# Substitutions in a minibinder against an Arcicella nucleotidyltransferase domain

The target is a nucleotidyltransferase domain-containing protein from Arcicella, and the sequence used may represent a single domain of it.

Target sequence: MVDKAFIIKDFTETMKNHYGDRLSKIILYGSYARGDFNEESDIDFLVLLNDEEVRTSKEILNTYKLLYHLTLENNIEISLSAASQKKYELATKAFYRFIKNEGITVYE

The starting design is a helical minibinder of 74 residues: MLSKKEKIEKAFEKKILKAVKKIAKKDPHRAEKKLQKALRRHQKALIKKYGFSPKEAEDLIQKVAKTIAKILDQ

The site includes a target helix carrying I60, L61, Y64, K65 and Y68, a strand running from I78 to S81, and the acidic residues D42, D44 and E77. The binder faces it with helices 2 and 3. All structures and binding outcomes here are computer predictions, with nothing measured. Each variant is built from and compared with the current lead, the best design up to that point.

## Variant 1: R40Y

In binder helix 2, R40 lies against target Y64, forms a salt bridge with E77 and hydrogen-bonds to the I78 backbone. What happens when tyrosine replaces it?

Prediction: Computed affinity is about the same, and the starting design remains the lead. Y40 gives up the polar contacts and rests against target Y64 and Y68, so aromatic packing may offset the loss.

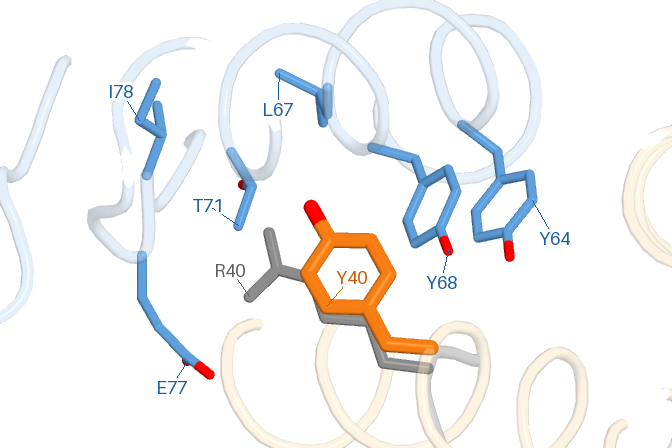
R40Y near target Y64, Y68, E77 and I78, with the old side chain gray, the new one orange and target residues blue. Dashes in these pictures mark polar contacts in a single prediction; the text follows the consensus of the predictions, so the two can differ.

## Variant 2: E58D

E58, in binder helix 3, touches target K65 and Y68 and hydrogen-bonds to H69. Does shortening it to aspartate matter?

Prediction: The substitution is computed to be neutral and is not kept. Of those target residues, D58 reaches only K65, which suggests that the H69 bond is dispensable.

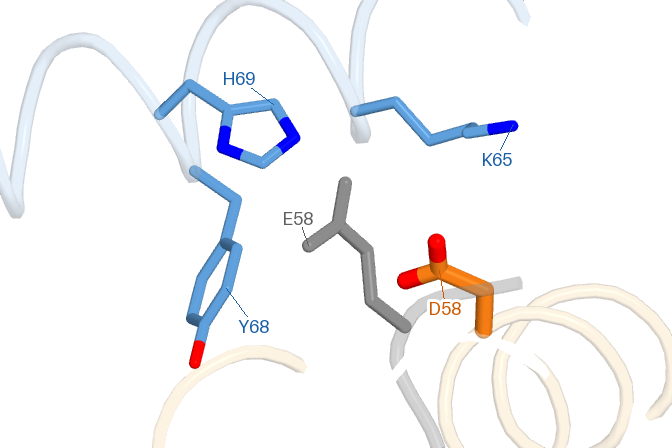
E58D beside target K65, Y68 and H69.

## Variant 3: L39W

Binder L39, in helix 2, sits against target L61 and Y64. How does this hydrophobic patch receive a tryptophan?

Prediction: Predicted affinity decreases sharply, so leucine stays. No reliable bound arrangement emerges, possibly because the indole ring is too large for the space.

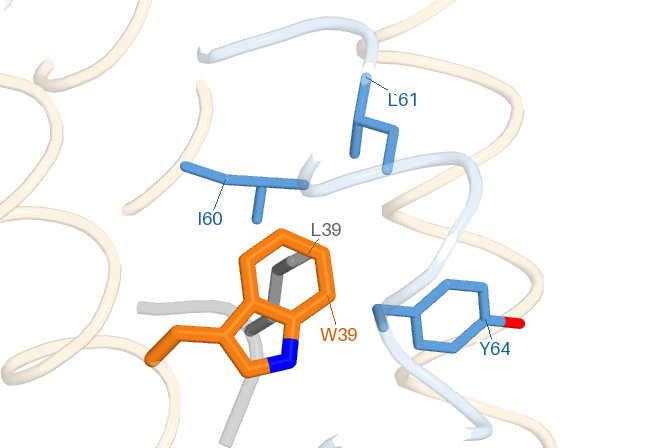
L39W with target I60, L61 and Y64.

## Variant 4: L72K

Near the end of helix 3, binder L72 touches target R55 and hydrogen-bonds to it through the backbone. What would lysine do here?

Prediction: L72K is predicted to impair binding severely and is dropped. The binder cannot be placed with confidence. Repulsion from target R55 and loss of nonpolar packing are both plausible causes.

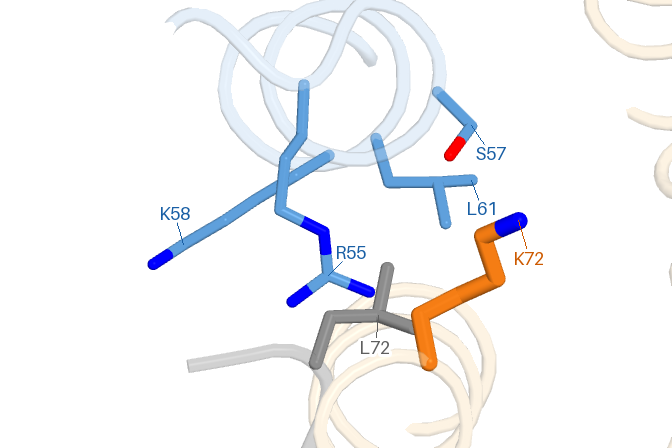
L72K near target R55, S57, K58 and L61.

## Variant 5: A69R

Binder A69, in helix 3, only grazes target K58, L61 and N62. What follows if it becomes arginine?

Prediction: The change is computed to be highly unfavorable, and the lead is unchanged. The modelled complex is uncertain, but a long cationic side chain may be hard to accommodate beside target K58.

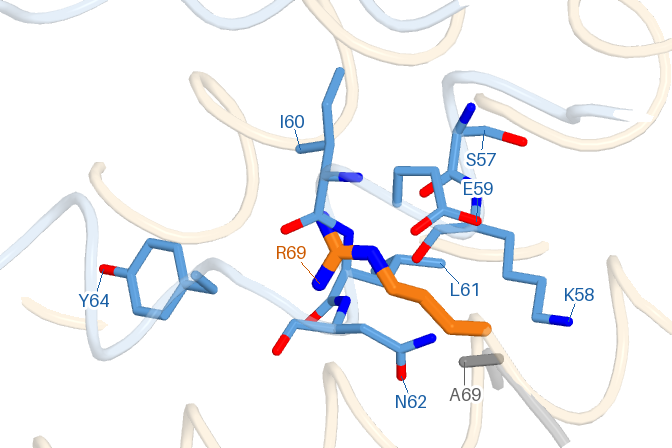
A69R laid onto the earlier design's pose, among target residues including K58, L61 and N62.

## Variant 6: A69Q

Suppose the same alanine, at the fringe of target K58, L61 and N62, becomes glutamine. How does that compare?

Prediction: Predicted affinity increases, and this variant becomes the current lead. Q69 settles against target K58 and L61, probably adding contact without arginine's bulk or charge. Elsewhere, binder K37 gains a salt bridge to target D42, while binder E32 loses its hydrogen bonds to target T56 and S81.

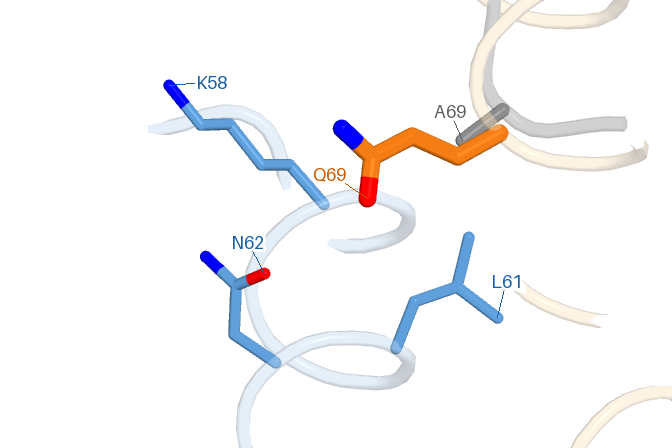
A69Q with target K58, L61 and N62, the old binder laid onto the new pose.

## Variant 7: K33L and Q43F

In helix 2, binder K33 pairs with target D44 and touches D42 and S79. Binder Q43 hydrogen-bonds to target Y64 and contacts Y68. What if they become leucine and phenylalanine?

Prediction: A large decrease in affinity is predicted, and neither substitution is kept. There is no dependable pose to inspect. Lost polar contacts may be responsible, though the two effects cannot be separated.

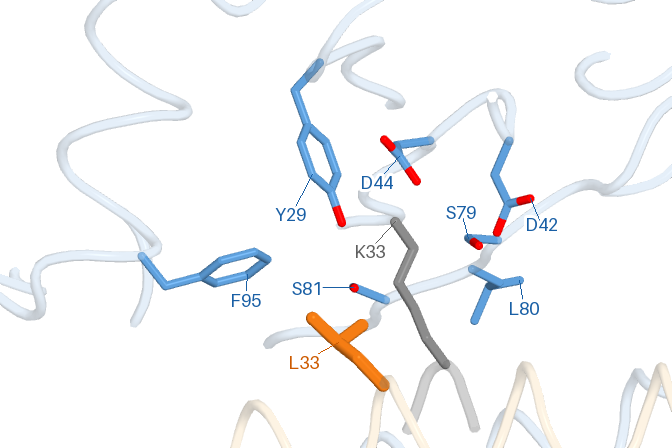
K33L among target residues including D42, D44 and S79.

## Variant 8: R40Y

With Q69 in place, binder R40 touches target Y64, Y68 and T71 and still pairs with E77. How does tyrosine fare in this setting?

Prediction: Here R40Y is computed to be unfavorable and is not adopted. Y40 contacts target Y64, Y68 and E77 and retains the I78 backbone bond. Binder positions 40 and 44 both lose salt bridges to target E77, and a new one from binder K37 may not make up for them.

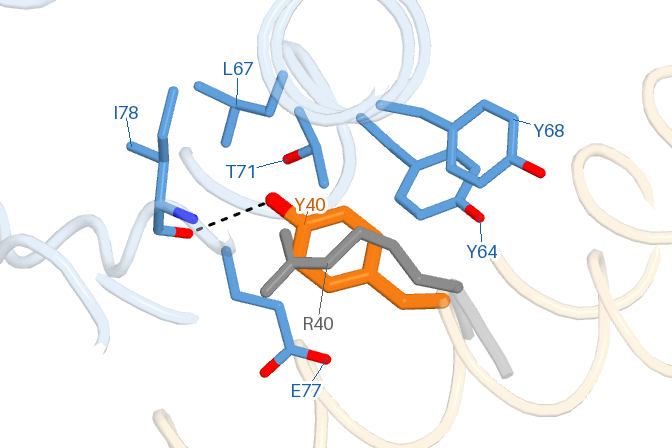
R40Y with target Y64, L67, Y68, T71, E77 and I78.

## Variant 9: I47V and A65E

Binder I47, in helix 2, skims target Y68, and binder A65, in helix 3, skims target L61. Do such light contacts tolerate valine and glutamate, respectively?

Prediction: Together they are predicted to impair binding greatly, so the current lead stands. No trustworthy pose results. An acid pressed against hydrophobic target L61 could be costly, but I47V may also contribute.

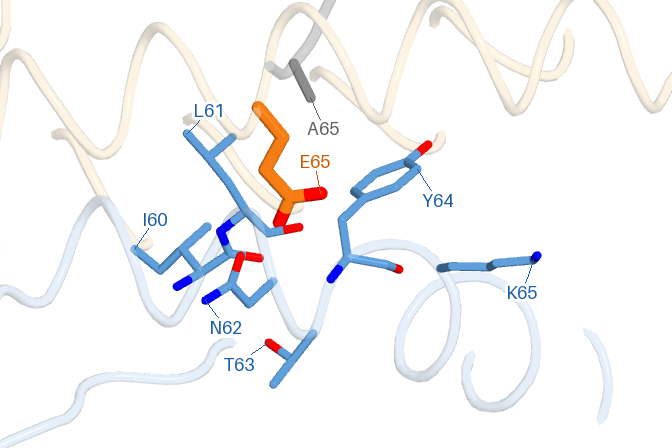
A65E laid onto the earlier design's pose, near target I60, L61, Y64 and K65.

## Variant 10: L35W and R40Y

Binder L35, in helix 2, has no consistent target contact in the current lead, while binder R40 reaches target Y64, Y68, T71, E77 and I78. What comes of combining tryptophan at 35 with tyrosine at 40?

Prediction: Predicted affinity increases greatly, and both substitutions join Q69 in the current lead. W35 lies against target S57 and I60. Y40 spreads across target Y64, L67, Y68, T71, E77 and I78, and binder R41 now forms a salt bridge with target E77.

R40Y alone is computed to be unfavorable on the same lead, so adding L35W makes the difference. Tryptophan may fill unused space and seat the helix in a way that suits tyrosine. Whether W35 needs Y40 is untested.

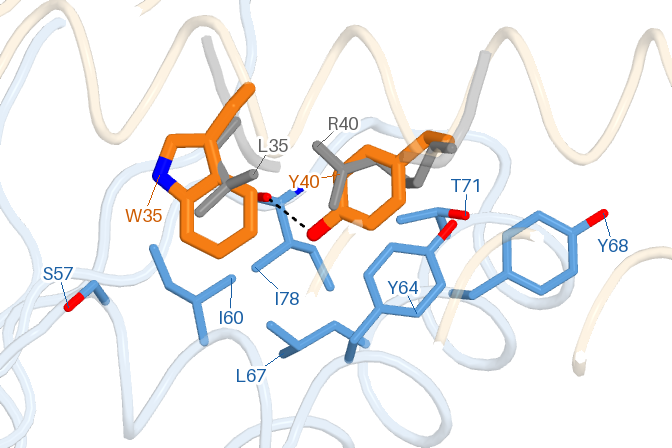
L35W and R40Y with target S57, I60, Y64, L67, Y68, T71 and I78.

## Variant 11: E32R and L72I

Binder E32, in helix 2, touches target T56 and hydrogen-bonds to S81, while binder L72 now rests on target S57. What is the effect of arginine at 32 with isoleucine at 72?

Prediction: Modelled affinity decreases, and the pair is set aside. R32 contacts target T56 and I60 without the S81 bond, and I72 scarcely reaches target S57. The charge reversal, the looser packing or both could be responsible.

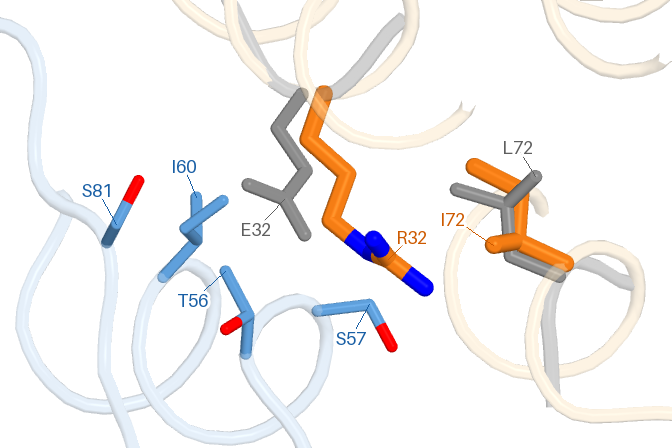
E32R and L72I near target T56, S57, I60 and S81.

## Variant 12: L72V

Does binder L72 need its full length to meet target S57, or will valine serve?

Prediction: Predicted binding is essentially unchanged, and the lead keeps leucine. V72 still touches target S57, so a smaller nonpolar side chain appears sufficient.

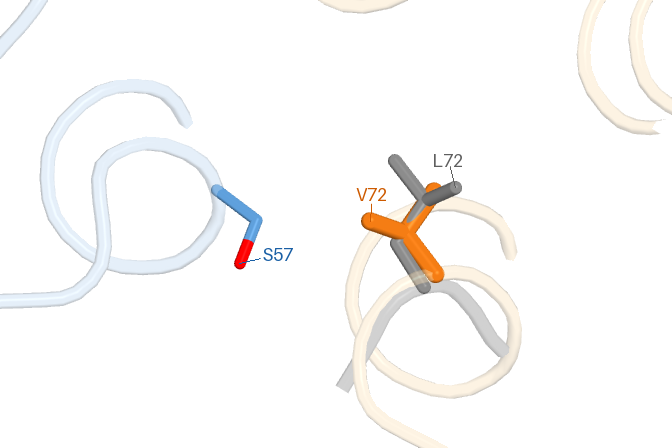
L72V beside target S57.

## Variant 13: Q62I

Binder Q62, in helix 3, now makes only glancing contact with target L61 and Y64. What does isoleucine change?

Prediction: Q62I is predicted to improve binding and enters the current lead. I62 leans on target K65, probably using the hydrocarbon portion of the lysine as a nonpolar surface. Binder E32 also gains contact with target I60, while binder D73 loses a salt bridge to target R55.

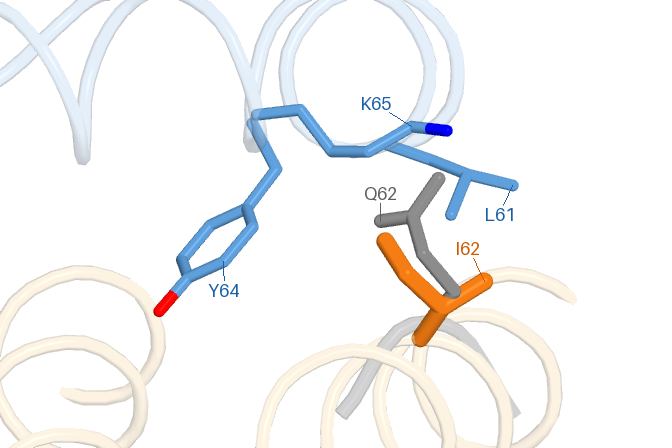
Q62I with target L61, Y64 and K65.

## Variant 14: E32I

Binder E32 now touches target T56 and I60 and hydrogen-bonds to S81. How does isoleucine do at this position?

Prediction: The substitution is computed to be unfavorable, so glutamate stays. Of those target partners, I32 keeps only T56, and binder Y40 loses its backbone hydrogen bond to target Y64. A branched, nonpolar side chain may fit this partly polar spot poorly.

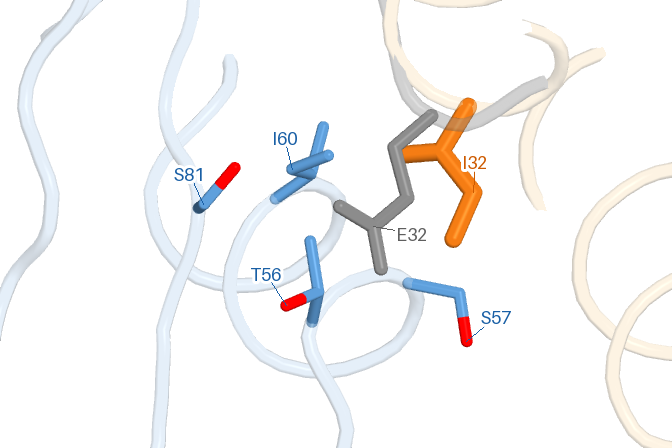
E32I near target T56, S57, I60 and S81.

## Variant 15: E58P

In the current lead, binder E58 rests against target K65. What happens with proline at this point in helix 3?

Prediction: Computed affinity decreases steeply, and proline is rejected. P58 contacts target Y64 and Y68 instead, while binder E32 loses its hold on target I60 and S81. Because aspartate is tolerated in the starting design, the likely problem is that proline distorts the helix or removes a useful negative charge.

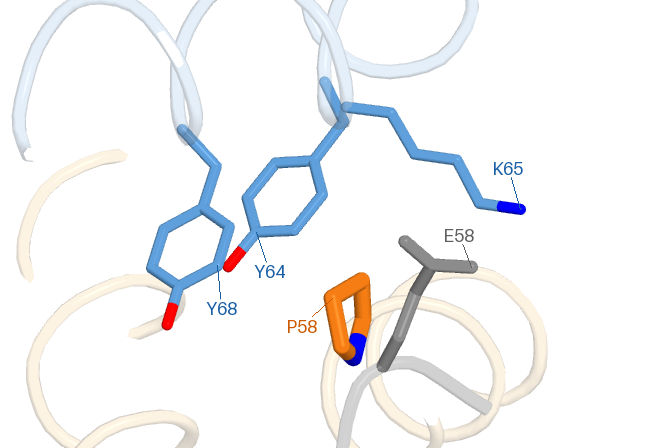
E58P with target Y64, K65 and Y68.

## Variant 16: K33L and Q43M

Binder K33 now forms salt bridges with target D42 and D44, and binder Q43 still hydrogen-bonds to target Y64. How do leucine at 33 and flexible methionine at 43 perform?

Prediction: This pair is computed to be strongly unfavorable and is discarded. The binding geometry is unresolved. Leaving the target's aspartates without their lysine is a plausible cause, but position 43 again changes too.

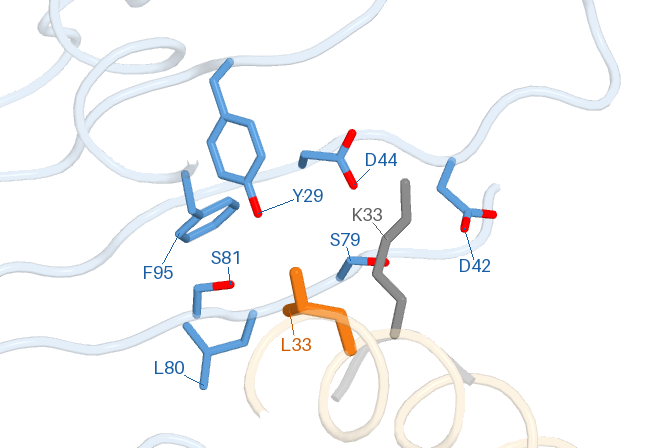
K33L with target residues including D42, D44, S79 and F95.

## Variant 17: K33V and K37I

One helical turn from K33 and its salt bridges, binder K37 just brushes target D42 and E77. What if K33 becomes valine and K37 isoleucine?

Prediction: The two are predicted to impair binding, and both lysines stay. V33 hardly reaches target D42 and S79, while I37 touches target E77. Removing positive charge from beside this acidic patch probably costs more than the new contact supplies.

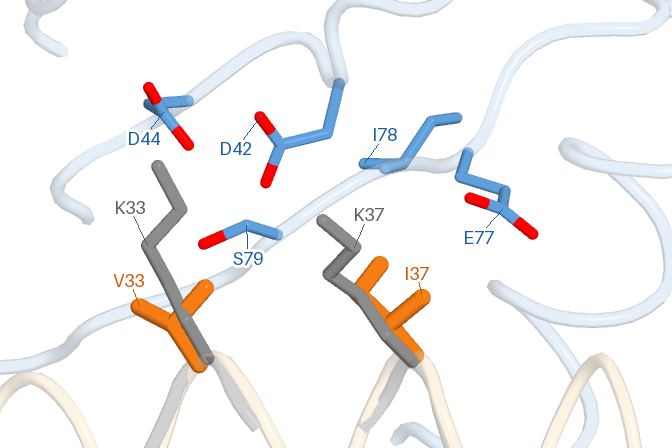
K33V and K37I near target D42, D44, E77, I78 and S79.

## Variant 18: E32N

Binder E32 contacts target T56, I60 and S81. What results from asparagine, which is shorter and uncharged but still polar?

Prediction: Predicted affinity holds about level, and the current lead is retained. N32 keeps contact with target T56 and I60 but loses the S81 hydrogen bond, suggesting that this bond is not essential.

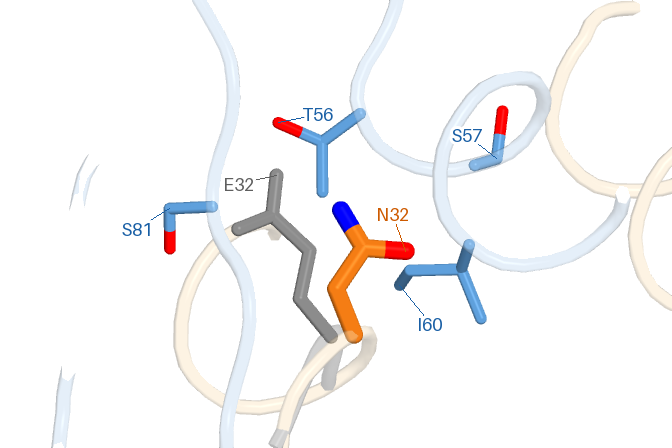
E32N beside target T56, S57, I60 and S81.

## The design with L35W, R40Y, Q62I and A69Q

The best design overall carries these four substitutions. Its predicted binding is far better than that of the starting design, and its interface is modelled with confidence.

Final sequence: MLSKKEKIEKAFEKKILKAVKKIAKKDPHRAEKKWQKALYRHQKALIKKYGFSPKEAEDLIIKVAKTIQKILDQ

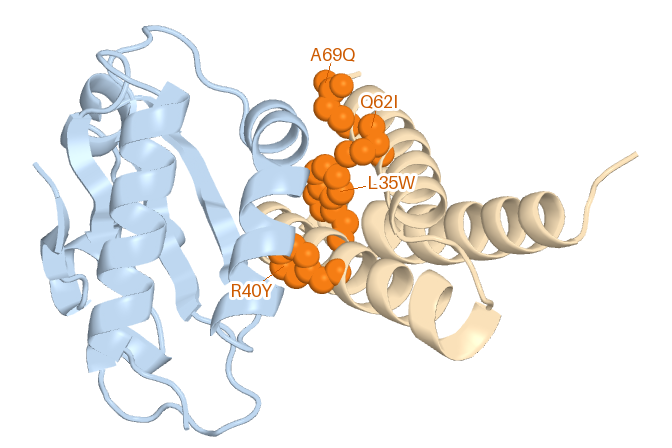
The final complex, with the target pale blue, the binder pale orange and side chains that differ from the start as orange spheres.

## What does this target want from a binder?

On binder helix 2, the predictions favor tryptophan at 35 against target S57 and I60, combined with tyrosine at 40 between the target's helix and strand. Tyrosine alone brings no predicted gain. Around them, binder L39 and Q43 engage target Y64, binder Q36 bonds to the target L80 backbone, and binder K33 and R41 offer positive charge to target D42, D44 and E77.

On helix 3, they favor uncharged side chains of moderate size: isoleucine at 62 against target K65, glutamine at 69 against target K58 and L61, and leucine or valine at 72. Either acid appears acceptable at binder position 58, as does glutamate or asparagine at 32 in helix 2.

The predictions disfavor tryptophan at binder position 39, proline at 58, isoleucine at 32, and positive charge at 69 or 72, near target R55 and K58. They also argue against a hydrophobic residue at binder position 33 or 43, arginine at 32 and glutamate at 65, although that evidence comes only from paired substitutions.